Student: The target is N-acetylglutamate synthase from Gordonibacter sp.: MDARTSFRYRQRGTVVWAEYDGGDIVQGHLLGTVDARGGLRFHYHHLNAQGEMRAGVCESTPCLLPDGRLRMEESWQWLTDDCSAGHSVIEEA

The starting binder is a nanobody, numbered sequentially along its chain: QLQLVESGGGLVQAGGSMRLSCAASRNIFLDAVGWHRQAPGKQRELVAKIYFPLTYLADSVKGRFTISRDNTKNTVYLQMNSLKVEDTAVYYCAATDLSAGKTYWGQGTQVTVSS

Modelled complex:
């Protein structure tokens, strides 16, 4: 997500949800679960500044590297438009 | 914005125990929260980190320190046992939101271990 996007996360047990906005996003919502190893799986949808509705699913798998840095492996799939999918790895600097 | 406030530091004799607390201004269940320390004239070093249920401890403190989290209080704890003089430092709490690429730091709390 763009660094200009603000998320307001809440959690009840293994259920996680949030509202988000900022950058090109007018209003967004996500709902998902966190598993026992810290893995996160959520569905999201938002309205962008062009008036388009976007929806997708994301999975996030964390690990702590031997030096303590957090690494996240993320995969996502859009459920709208061309239903494209992708993967990325994000590491603490 | 995320604010972090450390507490629990002070003076303790070698061999003693102490617990540090890091209270966050919002829930931190999606943040990696760590304790760093900086002794005079030394670089700041990572001591422990939690991204529940995952934990990390630096080799210099394994077996002596424990990190834990209380989600109902938005608080992360560092339990320090068998303290040594070389553990003397300012201890800082840091929380990282990796998706946003932001790290938030507390003001630090002094831990002094006397022989």
């Amino acid at each position: 997500m763009d660094a200009r996007t603000s998320f307001r996360y809440r959690q009840r047990g293994t259920v996680v949800w949030a509202e988000y906005d900022g950058g090109d996003i007018v209003q967004g919502h996500l709902l998902g679960t966190v598993d026992a190893r810290g893995g996160l799986r959520f569905h999201y949808h938002h309205l962008n500044a062009q008036g388009e509705m976007r929806a997708g699913v994301c999975e996030s798998t964390p690990c702590l590297l031997p030096d303590g840095r957090l690494r996240m492996e993320e995969s996502w799939q859009w459920l709208t438009d061309d239903c494209s999918a992708g993967h990325s790895v994000i590491e603490e600097a | 914005q995320l604010q972090l406030v450390e507490s629990g530091g002070g003076l303790v004799q070698a061999g003693g125990s102490m617990r540090l607390s890091c209270a966050a201004s919002r829930n931190i269940f999606l943040d990696a929260v760590g304790w760093h320390r900086q002794a005079p004239g030394k670089q700041r070093e990572l001591v422990a980190k939690i991204y529940f249920p995952l934990t990390y401890l630096a080799d210099s403190v394994k077996g002596r320190f424990t990190i834990s989290r209380d989600n109902t209080k938005n608080t992360v704890y560092l339990q320090m046992n068998s303290l040594k003089v070389e553990d003397t430092a300012v201890y800082y709490c840091a929380a990282t939101d990796l998706s946003a690429g932001k790290t938030y730091w507390g003001q630090g709390t002094q831990v002094t271990v006397s022989s």

How does it sit?

Tutor: All structures and binding outcomes here are computed, not measured. The binder's CDR1 lies against target Tyr9, Gln11, Val16 and Leu40. CDR2 covers much of the target stretch from Pro62 to Leu70, while CDR3 reaches Leu70, Met72 and Ile90 through Glu92.

Student: Binder Ala32 rests on target Leu70. Does Ala32Val cost us any binding?

Tutor: Yes, predicted binding falls. The mutant has no reliable modelled placement, so its contacts are unknown. Perhaps branched valine needs more room than this spot offers.

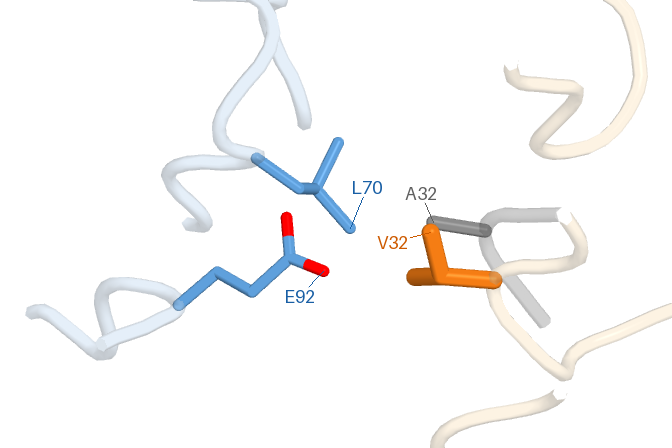
Ala32Val near target Leu70 and Glu92, with the old side chain gray, the new one orange and target residues blue. Each close-up shows one of several predicted models, with close polar atoms joined by dashes; the text counts only contacts that most of the models share.

Student: Binder Ser99 only grazes target Met1 and Glu74. Tell me whether Ser99Arg gains or loses affinity.

Tutor: It gains predicted affinity and becomes the current lead. Arginine forms a salt bridge with target Glu74 and lies against Phe7 and Phe42. Its length and charge probably suit an acid with aromatic neighbours. Binder Arg26 and Asp97 also gain hydrogen bonds, to the target's Phe7 backbone and Tyr9 respectively.

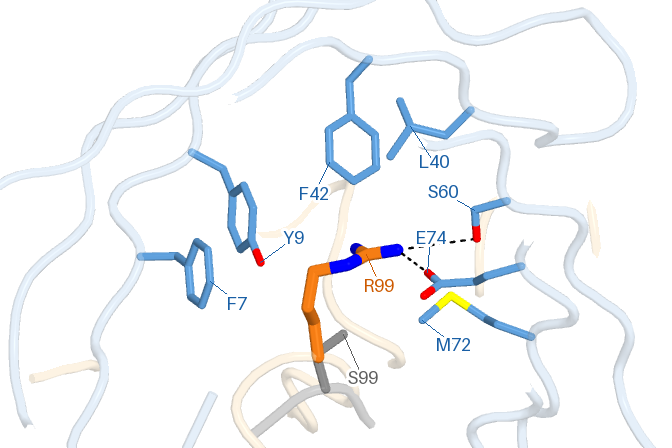
Ser99Arg near target Phe7, Phe42 and Glu74.

Student: Binder Lys49 hydrogen-bonds to the target's Gly68 backbone and pairs with Glu92. What does Lys49Trp do to the strength of the complex?

Tutor: It weakens it greatly in the prediction. Tryptophan hydrogen-bonds to both partners and touches target Leu64 and Leu70, but the salt bridge is gone. Binder Ala32, Leu54 and Tyr56 also lose contacts, suggesting that the bulky ring disturbs its neighbours.

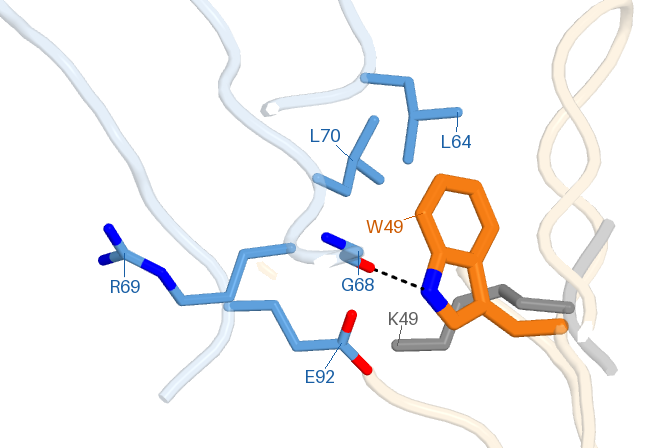
Lys49Trp near target Leu64, Gly68, Leu70 and Glu92.

Student: Binder Ala100 touches target Phe7. In your opinion, does Ala100Leu push affinity up or down?

Tutor: Down, as modelled. Leucine still meets Phe7, but the hydrogen bonds from binder Arg26 and Asp97 disappear. Despite added CDR2 contacts, the larger side chain may shift the fit unfavorably.

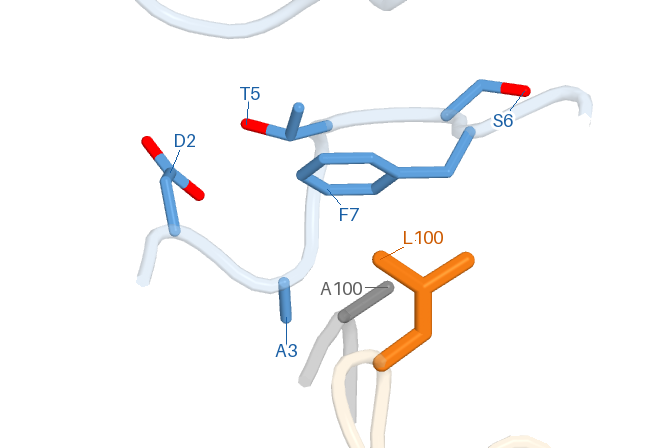
Ala100Leu near target Thr5, Ser6 and Phe7.

Student: Binder Tyr56 lies against target Asp67 and Gly68. Is Tyr56Lys a worse binder than the current lead?

Tutor: No, it is predicted to bind about the same, and tyrosine stays. Lysine touches target Pro66 instead, so one contact with this loop seems to substitute for another.

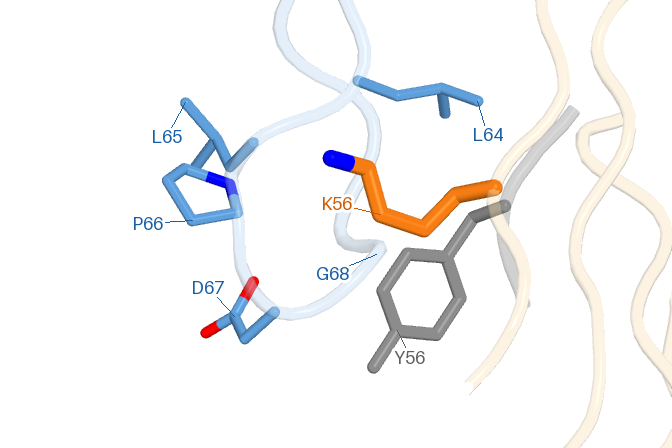
Tyr56Lys near target Pro66, Asp67 and Gly68.

Student: Binder Thr55 scarcely reaches target Leu64. Does the Thr55Ile mutant hold on as well as before?

Tutor: Yes, about as well in the prediction, though it is not carried forward. Isoleucine also only skims Leu64, so its extra hydrophobic surface probably goes unused.

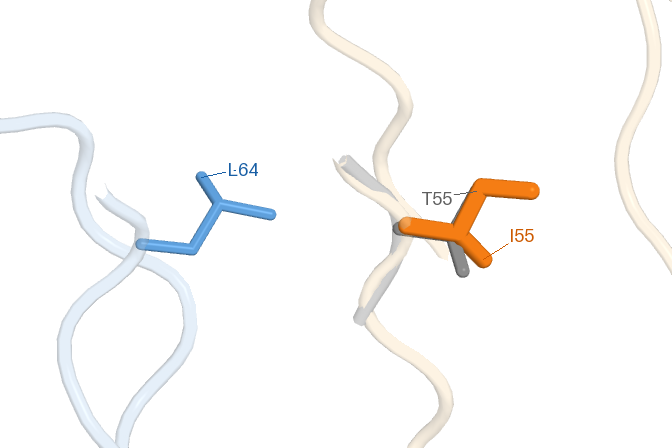
Thr55Ile near target Leu64.

Student: Binder Leu30 leans on target Tyr9. Does Leu30Phe cost us anything?

Tutor: No, computed binding holds, and the current lead stands. The ring adds target Val16 and Leu40, but binder Phe29 loses Val16, and binder Arg26 and Asp97 lose their hydrogen bonds. Gains and losses may cancel.

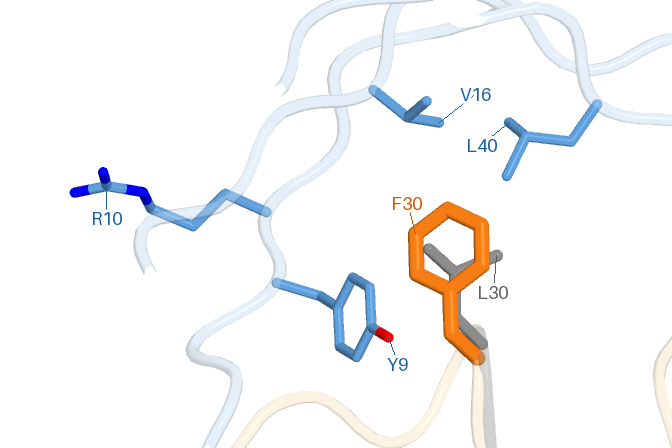
Leu30Phe near target Tyr9, Val16 and Leu40.

Student: Binder Arg99 meets target Phe7, Phe42 and Glu74. Tell me whether Arg99Met gains or loses affinity.

Tutor: It loses predicted affinity. Methionine keeps Phe42 but gives up Phe7 and the salt bridge. With serine also inferior to arginine, this suggests that the site rewards positive charge combined with reach.

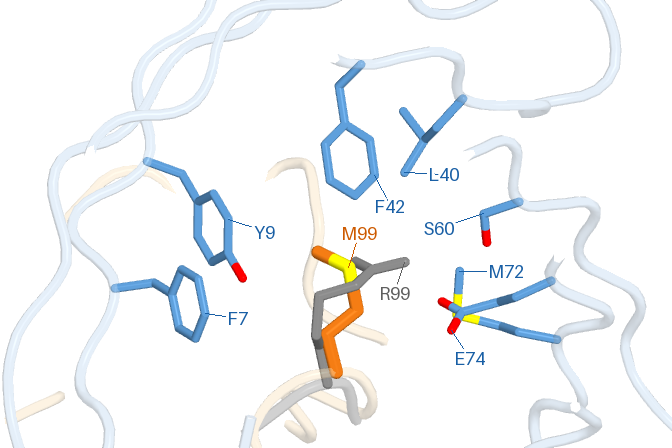
Arg99Met near target Phe7, Phe42 and Glu74.

Student: Binder Leu98 nestles among target Leu70, Met72, Ile90, Glu91 and Glu92. What does Leu98Tyr do to the complex?

Tutor: It is predicted to weaken it. Tyrosine retains only Leu70 and Ile90, and losses elsewhere include binder Thr96's hydrogen bond to target Glu92. A long, flat ring probably fits this patch less snugly than leucine.

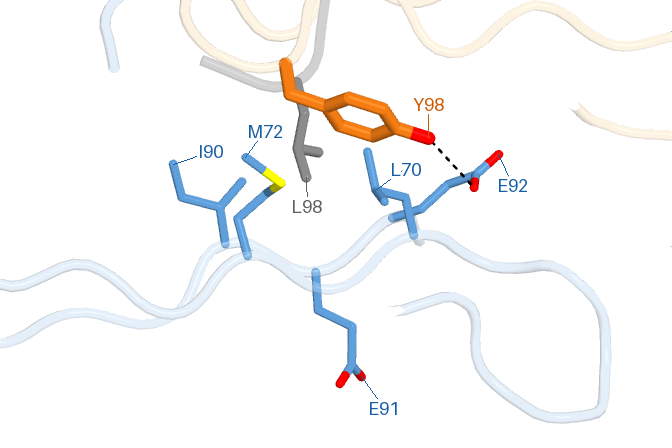
Leu98Tyr near target Leu70, Met72, Ile90 and Glu92.

Student: Binder Lys49 still links target Gly68 and Glu92. Would you say Lys49His pushes affinity up or down?

Tutor: Down, by the prediction. Histidine keeps the hydrogen bond to the Gly68 backbone, but it is shorter and mostly uncharged, and makes no salt bridge. Tryptophan loses that bridge too, which points to the charge pair as important.

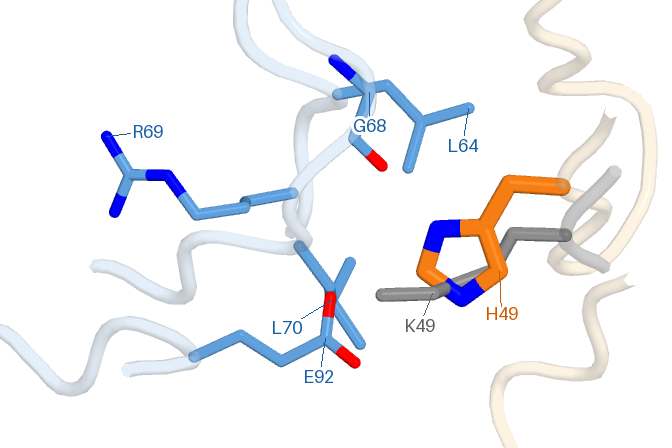
Lys49His near target Gly68 and Glu92.

Student: Binder Tyr51 sits against target Pro62 and Leu70. Is the binder worse after Tyr51Glu?

Tutor: Yes, it is expected to bind far worse. No trustworthy arrangement of the complex emerges, so I can only infer why: glutamate removes the ring and puts a charge against nonpolar residues, where shedding water is costly.

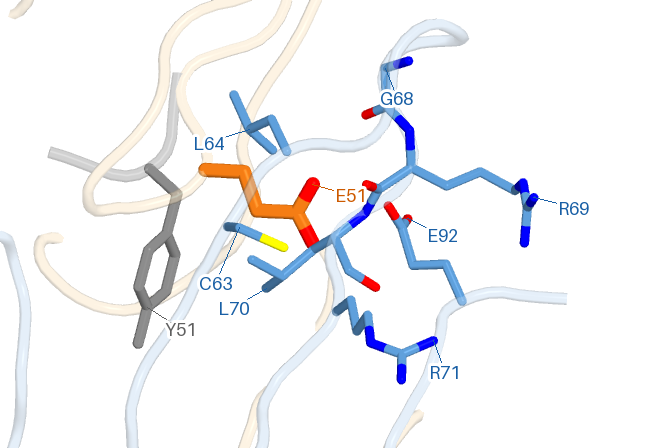
Tyr51Glu laid onto the current lead's pose, near target Leu64, Leu70 and Glu92.

Student: Back to binder Leu30, on target Tyr9. Does the Leu30Met mutant hold on as well as before?

Tutor: Yes, and even better as modelled, so it joins Ser99Arg in the current lead. Methionine still touches Tyr9, and binder Asn27 gains a hydrogen bond to that residue's backbone. Binder Arg26, Phe29 and Asp97 lose the same contacts as with phenylalanine, but flexible methionine may let CDR1 settle more comfortably.

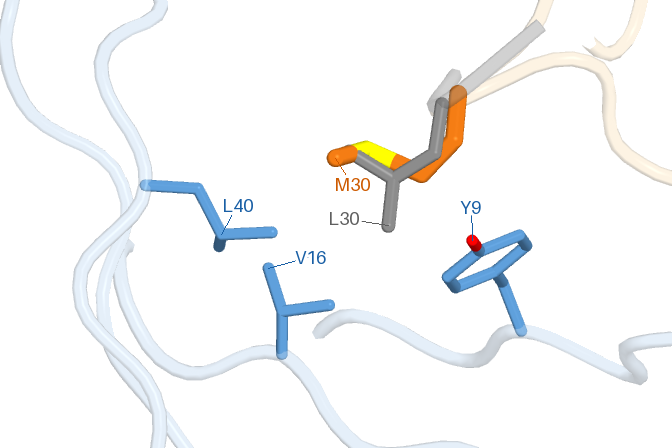
Leu30Met near target Tyr9, Val16 and Leu40.

Student: Binder Phe52 just brushes target Gly38. Does Phe52Trp cost us any binding?

Tutor: Yes, computed binding drops. Tryptophan makes only glancing contact with target Asp35 and Gly38. CDR1 gains some contacts but loses others, including the Asn27 hydrogen bond, so the larger ring may act by displacing that loop.

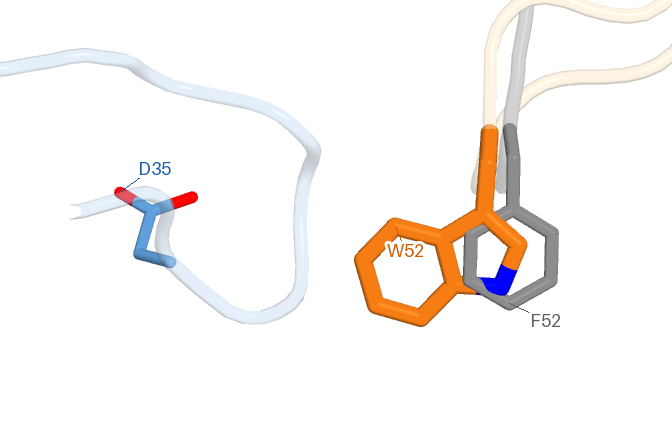
Phe52Trp near target Asp35.

Student: Binder Thr55 remains at the fringe of target Leu64. Tell me whether Thr55Asn gains or loses affinity.

Tutor: It loses affinity in the prediction. Asparagine hardly meets Leu64 either, and binder Lys102 even gains a hydrogen bond to the target's Ala3 backbone. The contacts don't explain this loss.

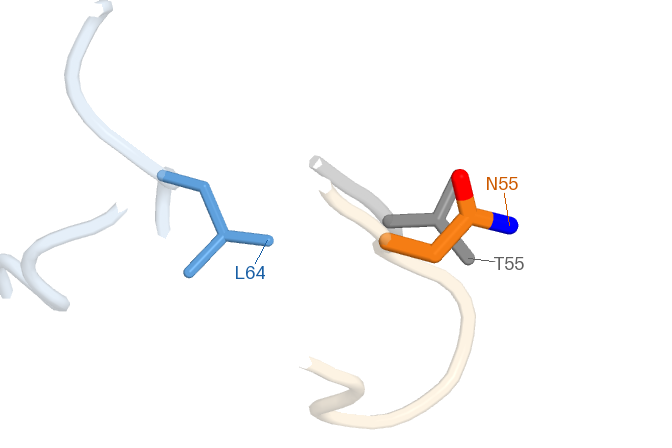
Thr55Asn near target Leu64.

Student: Binder Pro53 rests against target Arg37. What does Pro53Thr do to the strength of the complex?

Tutor: It strengthens the modelled complex, and the swap enters the current lead. Threonine touches target Ala36 and hydrogen-bonds to its backbone through both main chain and side chain. Proline has neither an amide hydrogen nor a hydroxyl, which plausibly explains the gain. Binder Phe52 also picks up target Val34, and binder Phe29 adds target Tyr9 and Val16.

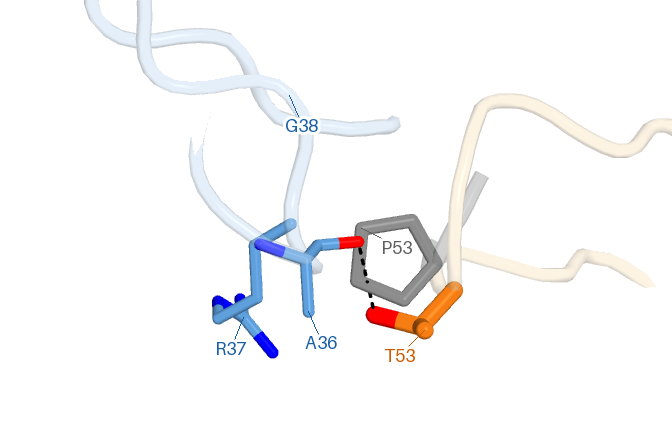
Pro53Thr near target Ala36, Arg37 and Gly38.

Student: With binder Thr53 now bonded to target Ala36, I'd welcome your view on whether Thr53Ser pushes affinity up or down.

Tutor: Neither direction, the prediction suggests, so threonine stays. Serine keeps the hydrogen bonds but loses the snug contact with Ala36, implying that the bonds matter more than threonine's methyl group.

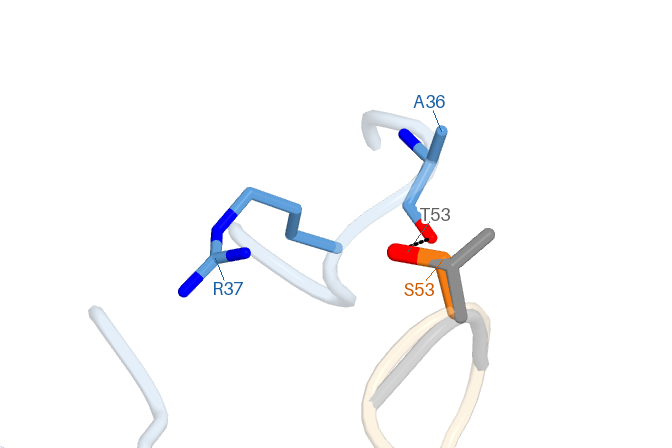
Thr53Ser near target Ala36 and Arg37.

Student: Which design comes out best overall?

Tutor: Leu30Met+Pro53Thr+Ser99Arg, with a confidently modelled interface and far better predicted binding than the start: QLQLVESGGGLVQAGGSMRLSCAASRNIFMDAVGWHRQAPGKQRELVAKIYFTLTYLADSVKGRFTISRDNTKNTVYLQMNSLKVEDTAVYYCAATDLRAGKTYWGQGTQVTVSS

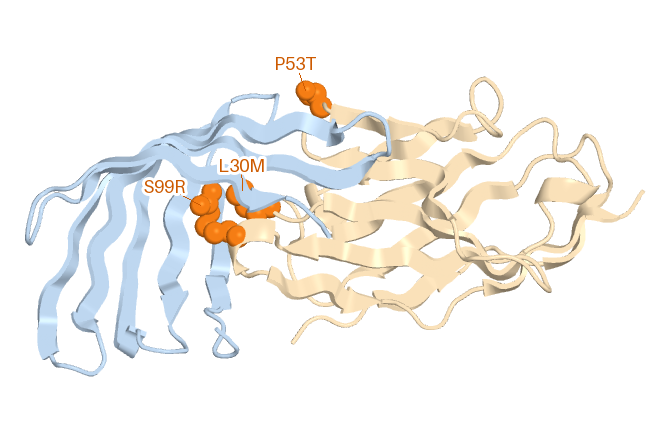
The whole final complex, with the target pale blue, the binder pale orange and the side chains changed by Leu30Met+Pro53Thr+Ser99Arg as orange spheres.

Student: What does this target want from a binder?

Tutor: The predictions favor long, positive side chains facing its glutamates: binder Lys49 at target Glu92, and binder Arg99 at target Glu74. Around target Leu70, they favor a close nonpolar fit from the binder's small Ala32, aromatic Tyr51 and aliphatic Leu98. They also prefer flexible methionine at binder position 30, beside target Tyr9, and threonine or serine at 53 for bonding to the target's Ala36 backbone.

Binder position 56 tolerates lysine, and 55 accepts isoleucine but not asparagine. The predictions argue against extra bulk at 32, 52, 98 and 100, against removing the charge at 49 or 99, and most strongly against tryptophan at 49 or glutamate at 51.